# Edits to a minibinder against peptidyl-prolyl cis-trans isomerase-like 3

The target is peptidyl-prolyl cis-trans isomerase-like 3.

Target sequence: MSVTLHTDVGDIKIEVFCERTPKTCENFLALCASNYYNGCVFHRNIKGFMVQTGDPTGTGRGGSSIWAKKFEDEYSEYLKHNVRGVVSMANNGPNTNGSQFFITYGKQPHLDMKYTVFGKVIDGLETLDELEKLPVNEKTYRPLNDVHIKDITIHANPFAQ

Starting binder sequence: SEEEREEQRKAIRELRKEVKKIYKEYAGKSKNIKKFLKAVLKLLKREDMTADEALNKIIAIFRKYKGVLPVFGLVLRAFIRIFPGF

In silico complex, binder last:
Amino acid sequence: MSVTLHTDVGDIKIEVFCERTPKTCENFLALCASNYYNGCVFHRNIKGFMVQTGDPTGTGRGGSSIWAKKFEDEYSEYLKHNVRGVVSMANNGPNTNGSQFFITYGKQPHLDMKYTVFGKVIDGLETLDELEKLPVNEKTYRPLNDVHIKDITIHANPFAQ
Amino acid sequence: SEEEREEQRKAIRELRKEVKKIYKEYAGKSKNIKKFLKAVLKLLKREDMTADEALNKIIAIFRKYKGVLPVFGLVLRAFIRIFPGF
């Protein structure tokens, strides 16, 4: 399965790893289907590191799972922060997944076995390039002009037209 | 191909069986859960849908009902298991 994030600066197509991260993907895809992420900002954007989103409050402190509680990490030796465009769950320590996720700008091996990798960008790397270039607040890394996920399209086949 | 269409029909039949199991366990928990699952079961009587068509129609049904998000998650989990390689 895959999703397309329709953002203010272009589309990002993400393949989700349902077999190795079944609970994380169930949560993510159900939140997508519920329009939970519609209007979410990219609230934290760190050049050379990652861009973070998925908090409907826009503060970086919010977001909830489809079960209305934090849920467990799903690590795999086969799923690492090893390239640009890895999609991973944000958290606040072990087993604190909610709704927030991030996309890596490059290899970040220090995140392995600390954050659940559940997807990768399969199209729209140029949109990721545009996000990375955006000017941000020096202290908070928030883009000076808000950039939104407008809506999300869910695909049963990651390669479907 | 004819083989692909038959595989899709078989997958939709299997999904309908899984949604029936979810119905038996969860339909009694709320009126909206029951209505949601009944609508999904009715939809899945059609075996002439692609995986994308079925998913999009299930999502459209889901969006009509409040308070069914975790149960929609279970339907989605069954869908993912049945249509894995996509």
């Amino acid at each position: 399965m895959s999703v397309t994030l329709h953002t203010d600066v272009g589309d990002i197509k993400i393949e989700v790893f349902c077999e190795r991260t079944p609970k994380t993907c169930e949560n993510f895809l159900a939140l997508c289907a519920s329009n939970y992420y519609n209007g979410c900002v990219f609230h934290r954007n760190i050049k050379g590191f990652m861009v973070q989103t998925g908090d409907p409050t826009g503060t970086g402190r919010g977001g909830s799972s489809i079960w209305a509680k934090k849920f467990e990490d799903e690590y795999s030796e086969y799923l690492k922060h090893n390239v640009r465009g890895v999609v991973s769950m944000a958290n606040n320590g072990p087993n604190t997944n909610g709704s927030q996720f991030f996309i890596t700008y490059g290899k970040q091996p220090h995140l392995d076995m600390k954050y659940t990798v559940f997807g990768k960008v399969i199209d729209g790397l140029e949109t990721l390039d545009e996000l990375e270039k955006l000017p941000v607040n020096e202290k908070t890394y928030r883009p000076l002009n808000d950039v939104h996920i407008k809506d999300i399209t869910i695909h049963a086949n990651p390669f479907a037209q | 191909s004819e083989e692909e269409r038959e595989e899709q029909r078989k997958a939709i039949r299997e999904l309908r069986k899984e949604v029936k199991k979810i119905y038996k366990e969860y339909a009694g928990k709320s009126k909206n859960i029951k209505k949601f699952l009944k609508a999904v079961l009715k939809l899945l009587k059609r075996e002439d849908m692609t995986a994308d068509e079925a998913l999009n129609k299930i999502i459209a049904i889901f969006r009509k009902y409040k308070g069914v998000l975790p149960v929609f998650g279970l339907v989605l989990r069954a869908f993912i298991r049945i249509f894995p390689g996509f």

All structures and binding outcomes described here are computed predictions, not measurements.

## 1. Phe72→Ser

The Phe72→Ser variant is predicted to bind the target worse than the starting design and is dropped. In binder helix 4, Phe72 rests against Ala30 and Ala33 of a target helix, whereas serine makes no lasting contact. Binder Leu69 and Leu76 also lose contacts, although Phe62 and Arg63 gain some. Alanines leave room for a large nonpolar partner, and serine is probably too small and polar to cover them.

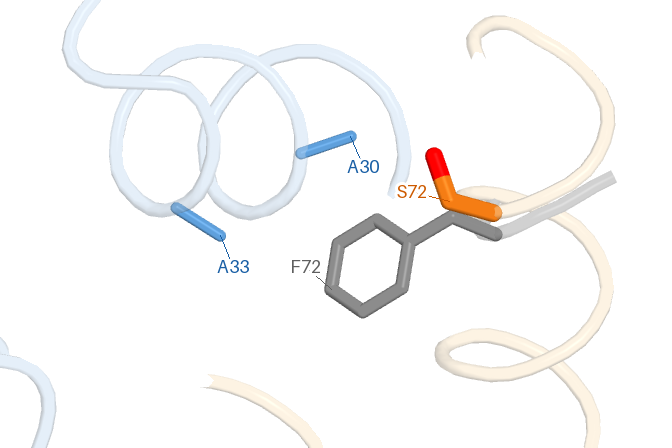
Phe72→Ser beside target Ala30 and Ala33, with the old side chain gray, the new one orange and target residues blue. In every panel, a dashed line is a polar contact in that particular model; a bond that most other predictions lack is treated as absent in the text.

## 2. Asn56→Gln

For Asn56→Gln, the predicted outcome is a large gain of affinity. Asn56, in binder helix 3, only grazes Ile154 on a target strand, while glutamine hydrogen-bonds to that residue's backbone. The extra methylene group likely brings the same amide chemistry within bonding reach. This candidate becomes the parent sequence.

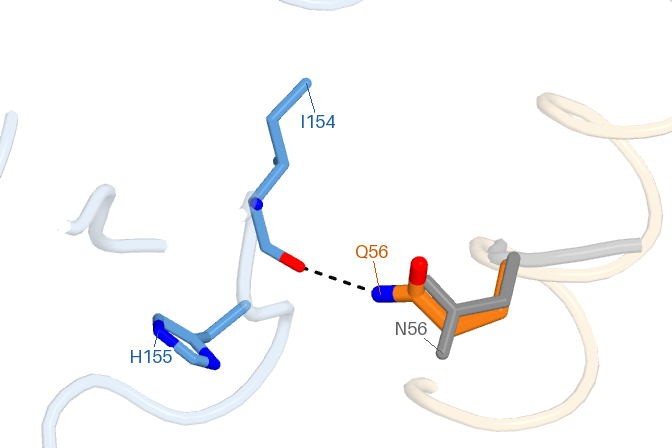
Asn56→Gln near target Ile154 and His155.

## 3. Gln8→Arg + Phe86→His

Applied to this binder, Gln8→Arg + Phe86→His is predicted to be beneficial for binding. Position 8, in helix 1, has no steady contact with either side chain. At the binder's C-terminus, Phe86 brushes target Ala156, Asn157 and Pro158, whereas histidine settles against target Cys18. The smaller, more polar ring may suit this loop region, but neither edit is tested alone. Both enter the parent sequence.

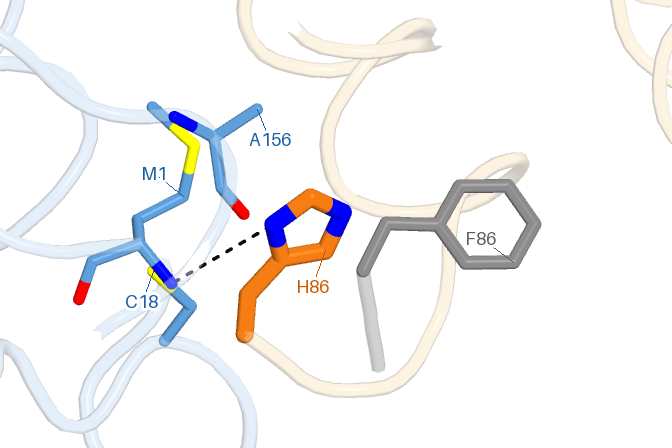
Phe86→His near target Met1, Cys18 and Ala156, with the old binder laid onto the new pose.

## 4. Arg77→Tyr + Gly85→Tyr + His86→Ser

With Arg77→Tyr + Gly85→Tyr + His86→Ser, predicted affinity worsens sharply. Arg77, in helix 4, forms a salt bridge with target Glu26; tyrosine lies against Glu26 and Pro22 but has no charge to pair. In the binder's tail, position 85 remains marginal to the interface, and Ser86 contacts target Ala156 in place of Cys18. The lost salt bridge is a plausible cause, though the tail edits may contribute. The parent sequence stands.

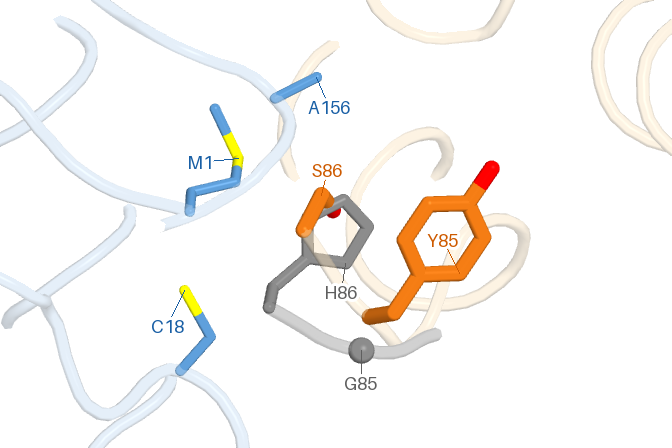
His86→Ser and Gly85→Tyr near target Met1, Cys18 and Ala156.

## 5. Ile59→Leu

Under Ile59→Leu, the modelled affinity moves steeply downward. From helix 3, Ile59 spans target Ala33 and Ile154, while leucine reaches only Ile154. Binder Leu55 gains contact with Ile154, but Arg63 loses its hydrogen bond to target Asn35. The two isomers are similarly hydrophobic, so the site appears to select for shape, favoring a branch close to the backbone. Isoleucine stays.

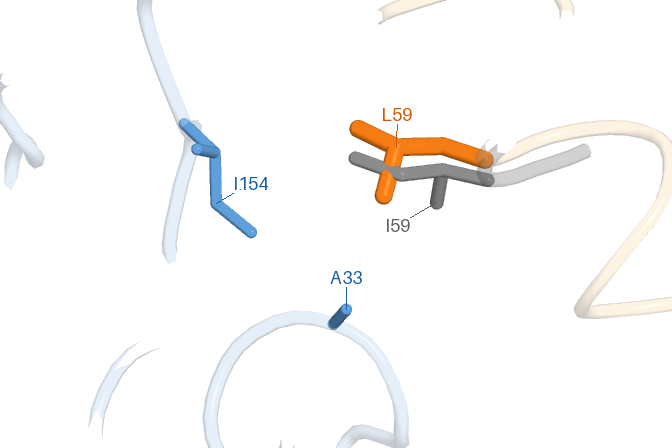
Ile59→Leu with target Ala33 and Ile154.

## 6. Arg63→Pro + Pro70→Leu

For Arg63→Pro + Pro70→Leu, the predicted direction of binding is strongly downward. In the parent sequence, Arg63 of helix 3 hydrogen-bonds to target Asn35 and the backbone of Ala33, and Pro70 of helix 4 skims target Ile66. The candidate cannot be placed reliably on the target, so its contacts are unknown. Proline cannot donate hydrogen bonds and may distort helix 3, while replacing Pro70 could alter helix 4. Neither edit is kept.

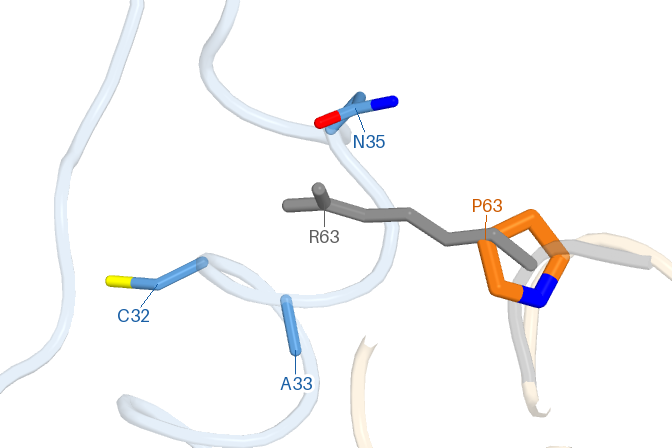
Arg63→Pro near target Cys32, Ala33 and Asn35.

## 7. Ala60→Lys

The Ala60→Lys variant shows essentially no gain or loss in predicted binding. Although position 60 lies in helix 3, neither side chain engages the target steadily, so the added charge probably finds no partner. The parent sequence keeps alanine.

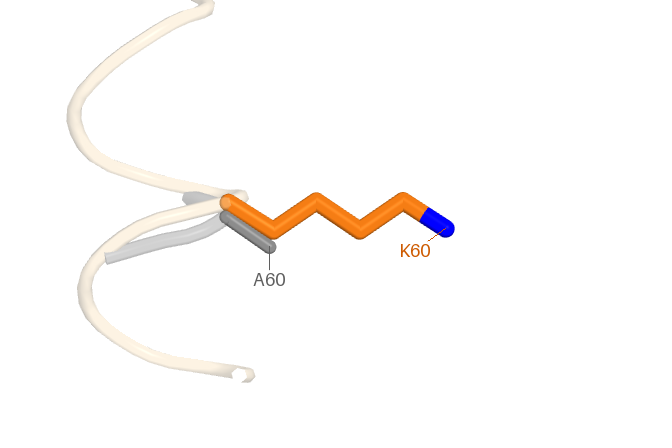
Ala60→Lys, with no target residue close enough to be drawn.

## 8. Arg63→Tyr + Leu76→Met + Phe79→Val

For Arg63→Tyr + Leu76→Met + Phe79→Val, the predicted outcome is a large loss of affinity. Tyr63 preserves the hydrogen bonds to target Ala33 and Asn35 and adds packing against Ser34 and Asn35. In helix 4, however, Met76 only grazes target Met1 and Leu29, where leucine sits against Leu29 and Ala30, and Val79 loses phenylalanine's contact with target Ala156. Binder Phe62 also leaves Ala33, while Leu55 and Ile80 gain contacts. Thinner packing along helix 4 is the likeliest explanation, though no edit is isolated. The candidate is discarded.

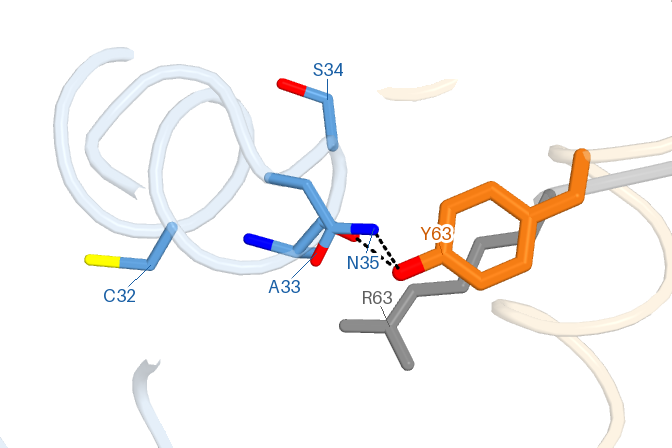
Arg63→Tyr near target Cys32, Ala33, Ser34 and Asn35.

## 9. Phe62→Leu + Lys64→Gln + Pro84→Arg

Applied together, Phe62→Leu + Lys64→Gln + Pro84→Arg are predicted to benefit binding. In helix 3, Leu62 covers target Ala33 and Ser34 as phenylalanine does, and position 64 remains out of contact. In the tail, Arg84 forms a salt bridge with target Glu19, where proline has no steady contact. Binder Leu69 also picks up Ser34. The new charge pair is an attractive explanation, but the gain belongs to the set. All three edits pass into the parent sequence.

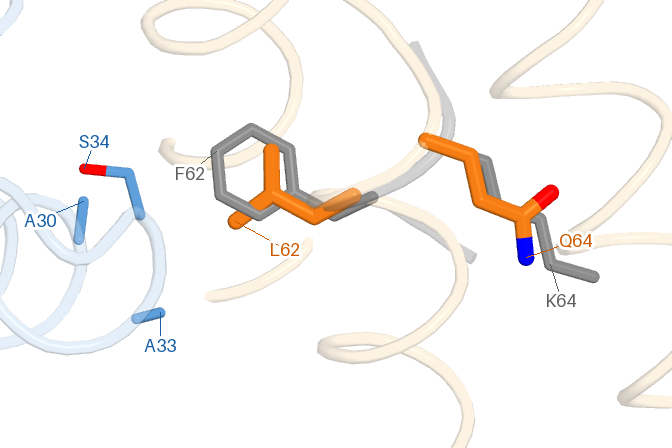
Phe62→Leu and Lys64→Gln near target Ala30, Ala33 and Ser34.

## 10. Asp52→Glu + Arg63→Leu

With Asp52→Glu + Arg63→Leu, predicted affinity is roughly maintained. Like aspartate, Glu52 in helix 3 lies against target Ala156 and hydrogen-bonds to its backbone. Leu63 gives up the hydrogen bonds to target Ala33 and Asn35 and leans on Ser34 instead. Those bonds therefore seem dispensable, unless the new packing or Glu52 compensates for them. The parent sequence is unchanged.

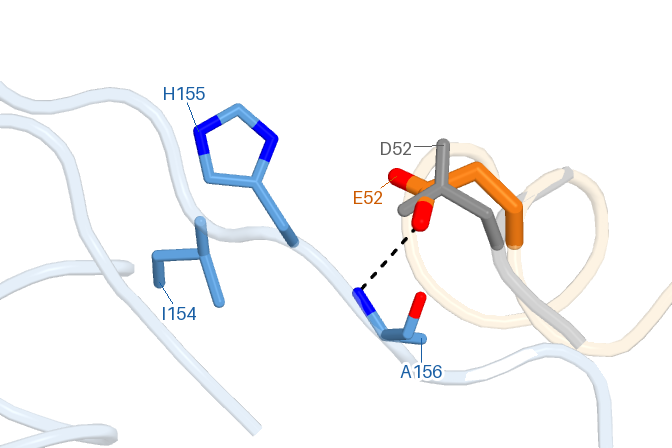
Asp52→Glu near target Ile154, His155 and Ala156.

## 11. Asp52→Asn + Arg63→Pro

Under Asp52→Asn + Arg63→Pro, the expected affinity moves downward. Asn52 retains both the packing and the backbone hydrogen bond at target Ala156, but Pro63 has no lasting contact. Binder Leu69 loses target Ala30, while Pro70 gains target Trp67. Since candidate 10 tolerates losing the Arg63 hydrogen bonds, proline's strain on the helix or its lack of replacement packing may matter more. Removing the charge at position 52 could also contribute. Neither edit is adopted.

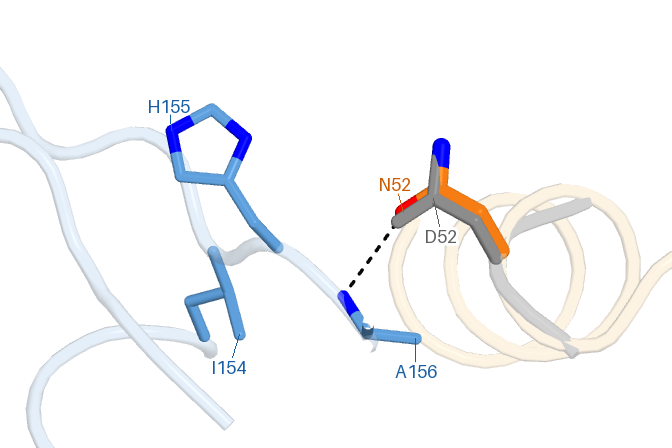
Asp52→Asn near target Ile154, His155 and Ala156.

## 12. Leu55→Tyr

For Leu55→Tyr, the predicted direction of binding is sharply downward. Leu55, in helix 3, nestles against target Met1 and Ala156. Tyrosine keeps these contacts and adds Ile154, and binder Leu76 gains target Glu26, so the contacts alone do not explain the loss. The larger ring may crowd the site or bury its hydroxyl without a partner. Leucine is retained.

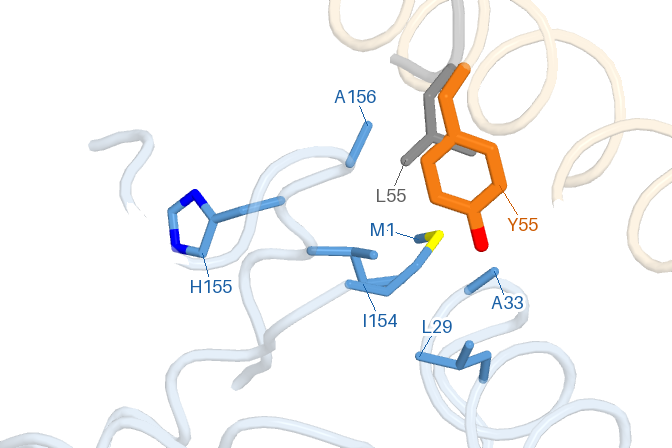
Leu55→Tyr among target Met1, Leu29, Ala33, Ile154, His155 and Ala156.

## 13. Phe79→Leu + Ile80→Val

The Phe79→Leu + Ile80→Val variant is predicted to bind worse and is dropped. Both edits shrink side chains in helix 4. Leu79 no longer reaches target Ala156, while Val80 keeps isoleucine's contact with target Cys18 and adds Met1. As in candidate 8, a smaller residue at position 79 loses Ala156, suggesting that phenylalanine's reach matters, although neither candidate changes it alone.

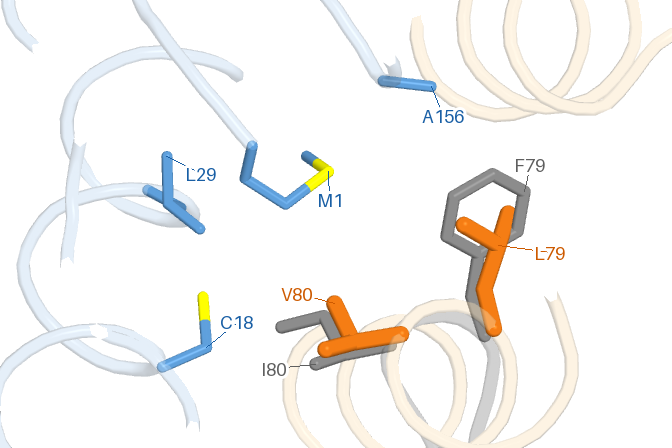
Ile80→Val and Phe79→Leu near target Met1, Cys18, Leu29 and Ala156.

## 14. Ala51→Val + Leu74→Asn

For Ala51→Val + Leu74→Asn, the predicted outcome is little or no change in affinity. Before and after editing, position 51 in helix 3 only brushes target Ala156, and position 74 in helix 4 only brushes target Glu26. Such peripheral sites presumably tolerate modest changes in size or polarity. The edits are not carried forward.

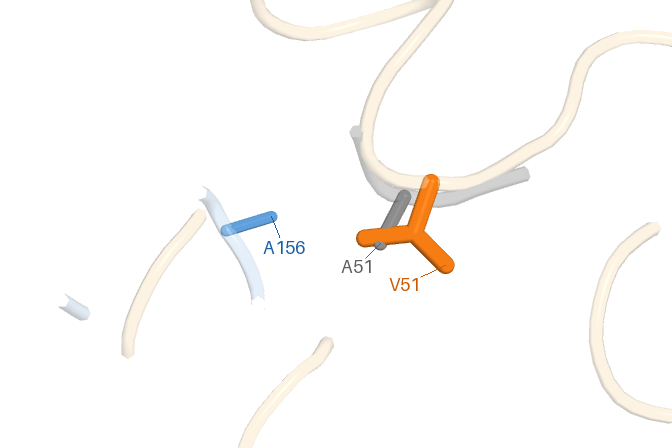
Ala51→Val near target Ala156.

## 15. Leu55→Lys + Pro70→Tyr + Arg84→Ser

Applied to the parent sequence, Leu55→Lys + Pro70→Tyr + Arg84→Ser is predicted to be highly detrimental to binding. No trustworthy pose emerges, so only the old contacts can be read. Lysine puts a charge where leucine meets target Met1 and Ala156, tyrosine adds bulk where proline skims target Ile66 and Trp67, and serine cannot form the salt bridge to target Glu19. Any of these could contribute, and the candidate is rejected.

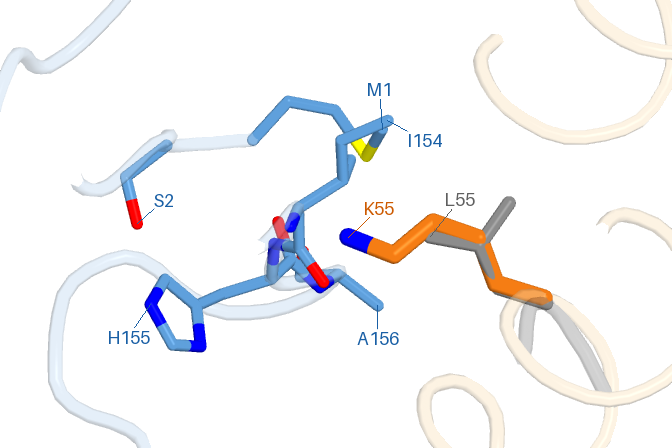
Leu55→Lys near target Met1, Ser2, Ile154, His155 and Ala156, with the variant laid onto the parent sequence's pose.

## Final design and target preferences

The best design is candidate 9, which carries Gln8→Arg + Asn56→Gln + Phe62→Leu + Lys64→Gln + Pro84→Arg + Phe86→His. It is predicted to bind far better than the starting design, with a confidently modelled interface.

Final sequence: SEEEREERRKAIRELRKEVKKIYKEYAGKSKNIKKFLKAVLKLLKREDMTADEALQKIIAILRQYKGVLPVFGLVLRAFIRIFRGH

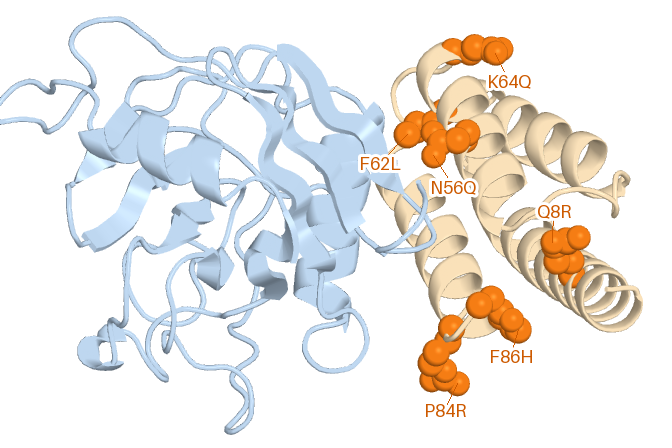
The final complex, with the target pale blue, the binder pale orange and side chains that differ from the start as orange spheres.

The predictions favor a closely fitted nonpolar face on binder helices 3 and 4. Single edits support leucine at 55 against target Met1 and Ala156, isoleucine at 59 across Ala33 and Ile154, and phenylalanine at 72 over Ala30 and Ala33. Binder Leu62, Leu69, Leu76, Phe79 and Ile80 complete this face, with less direct evidence for each.

Among polar contacts, the clearest predicted preference is glutamine at 56, long enough to bond to the backbone of target Ile154. Aspartate, glutamate and asparagine at 52 all reach the backbone of target Ala156, and position 63 appears to accept arginine or leucine. Arginines at 77 and 84, paired with target Glu26 and Glu19, are favored, though tested only in combinations.

The predictions disfavor a small polar residue at 72, tyrosine at 55 and even the conservative leucine at 59. Less certainly, they argue against proline at 63, smaller side chains at 79 and replacing Pro70, which is edited only in candidates that lack a reliable pose. The edits tried at positions 51, 60 and 74 offer no predicted advantage.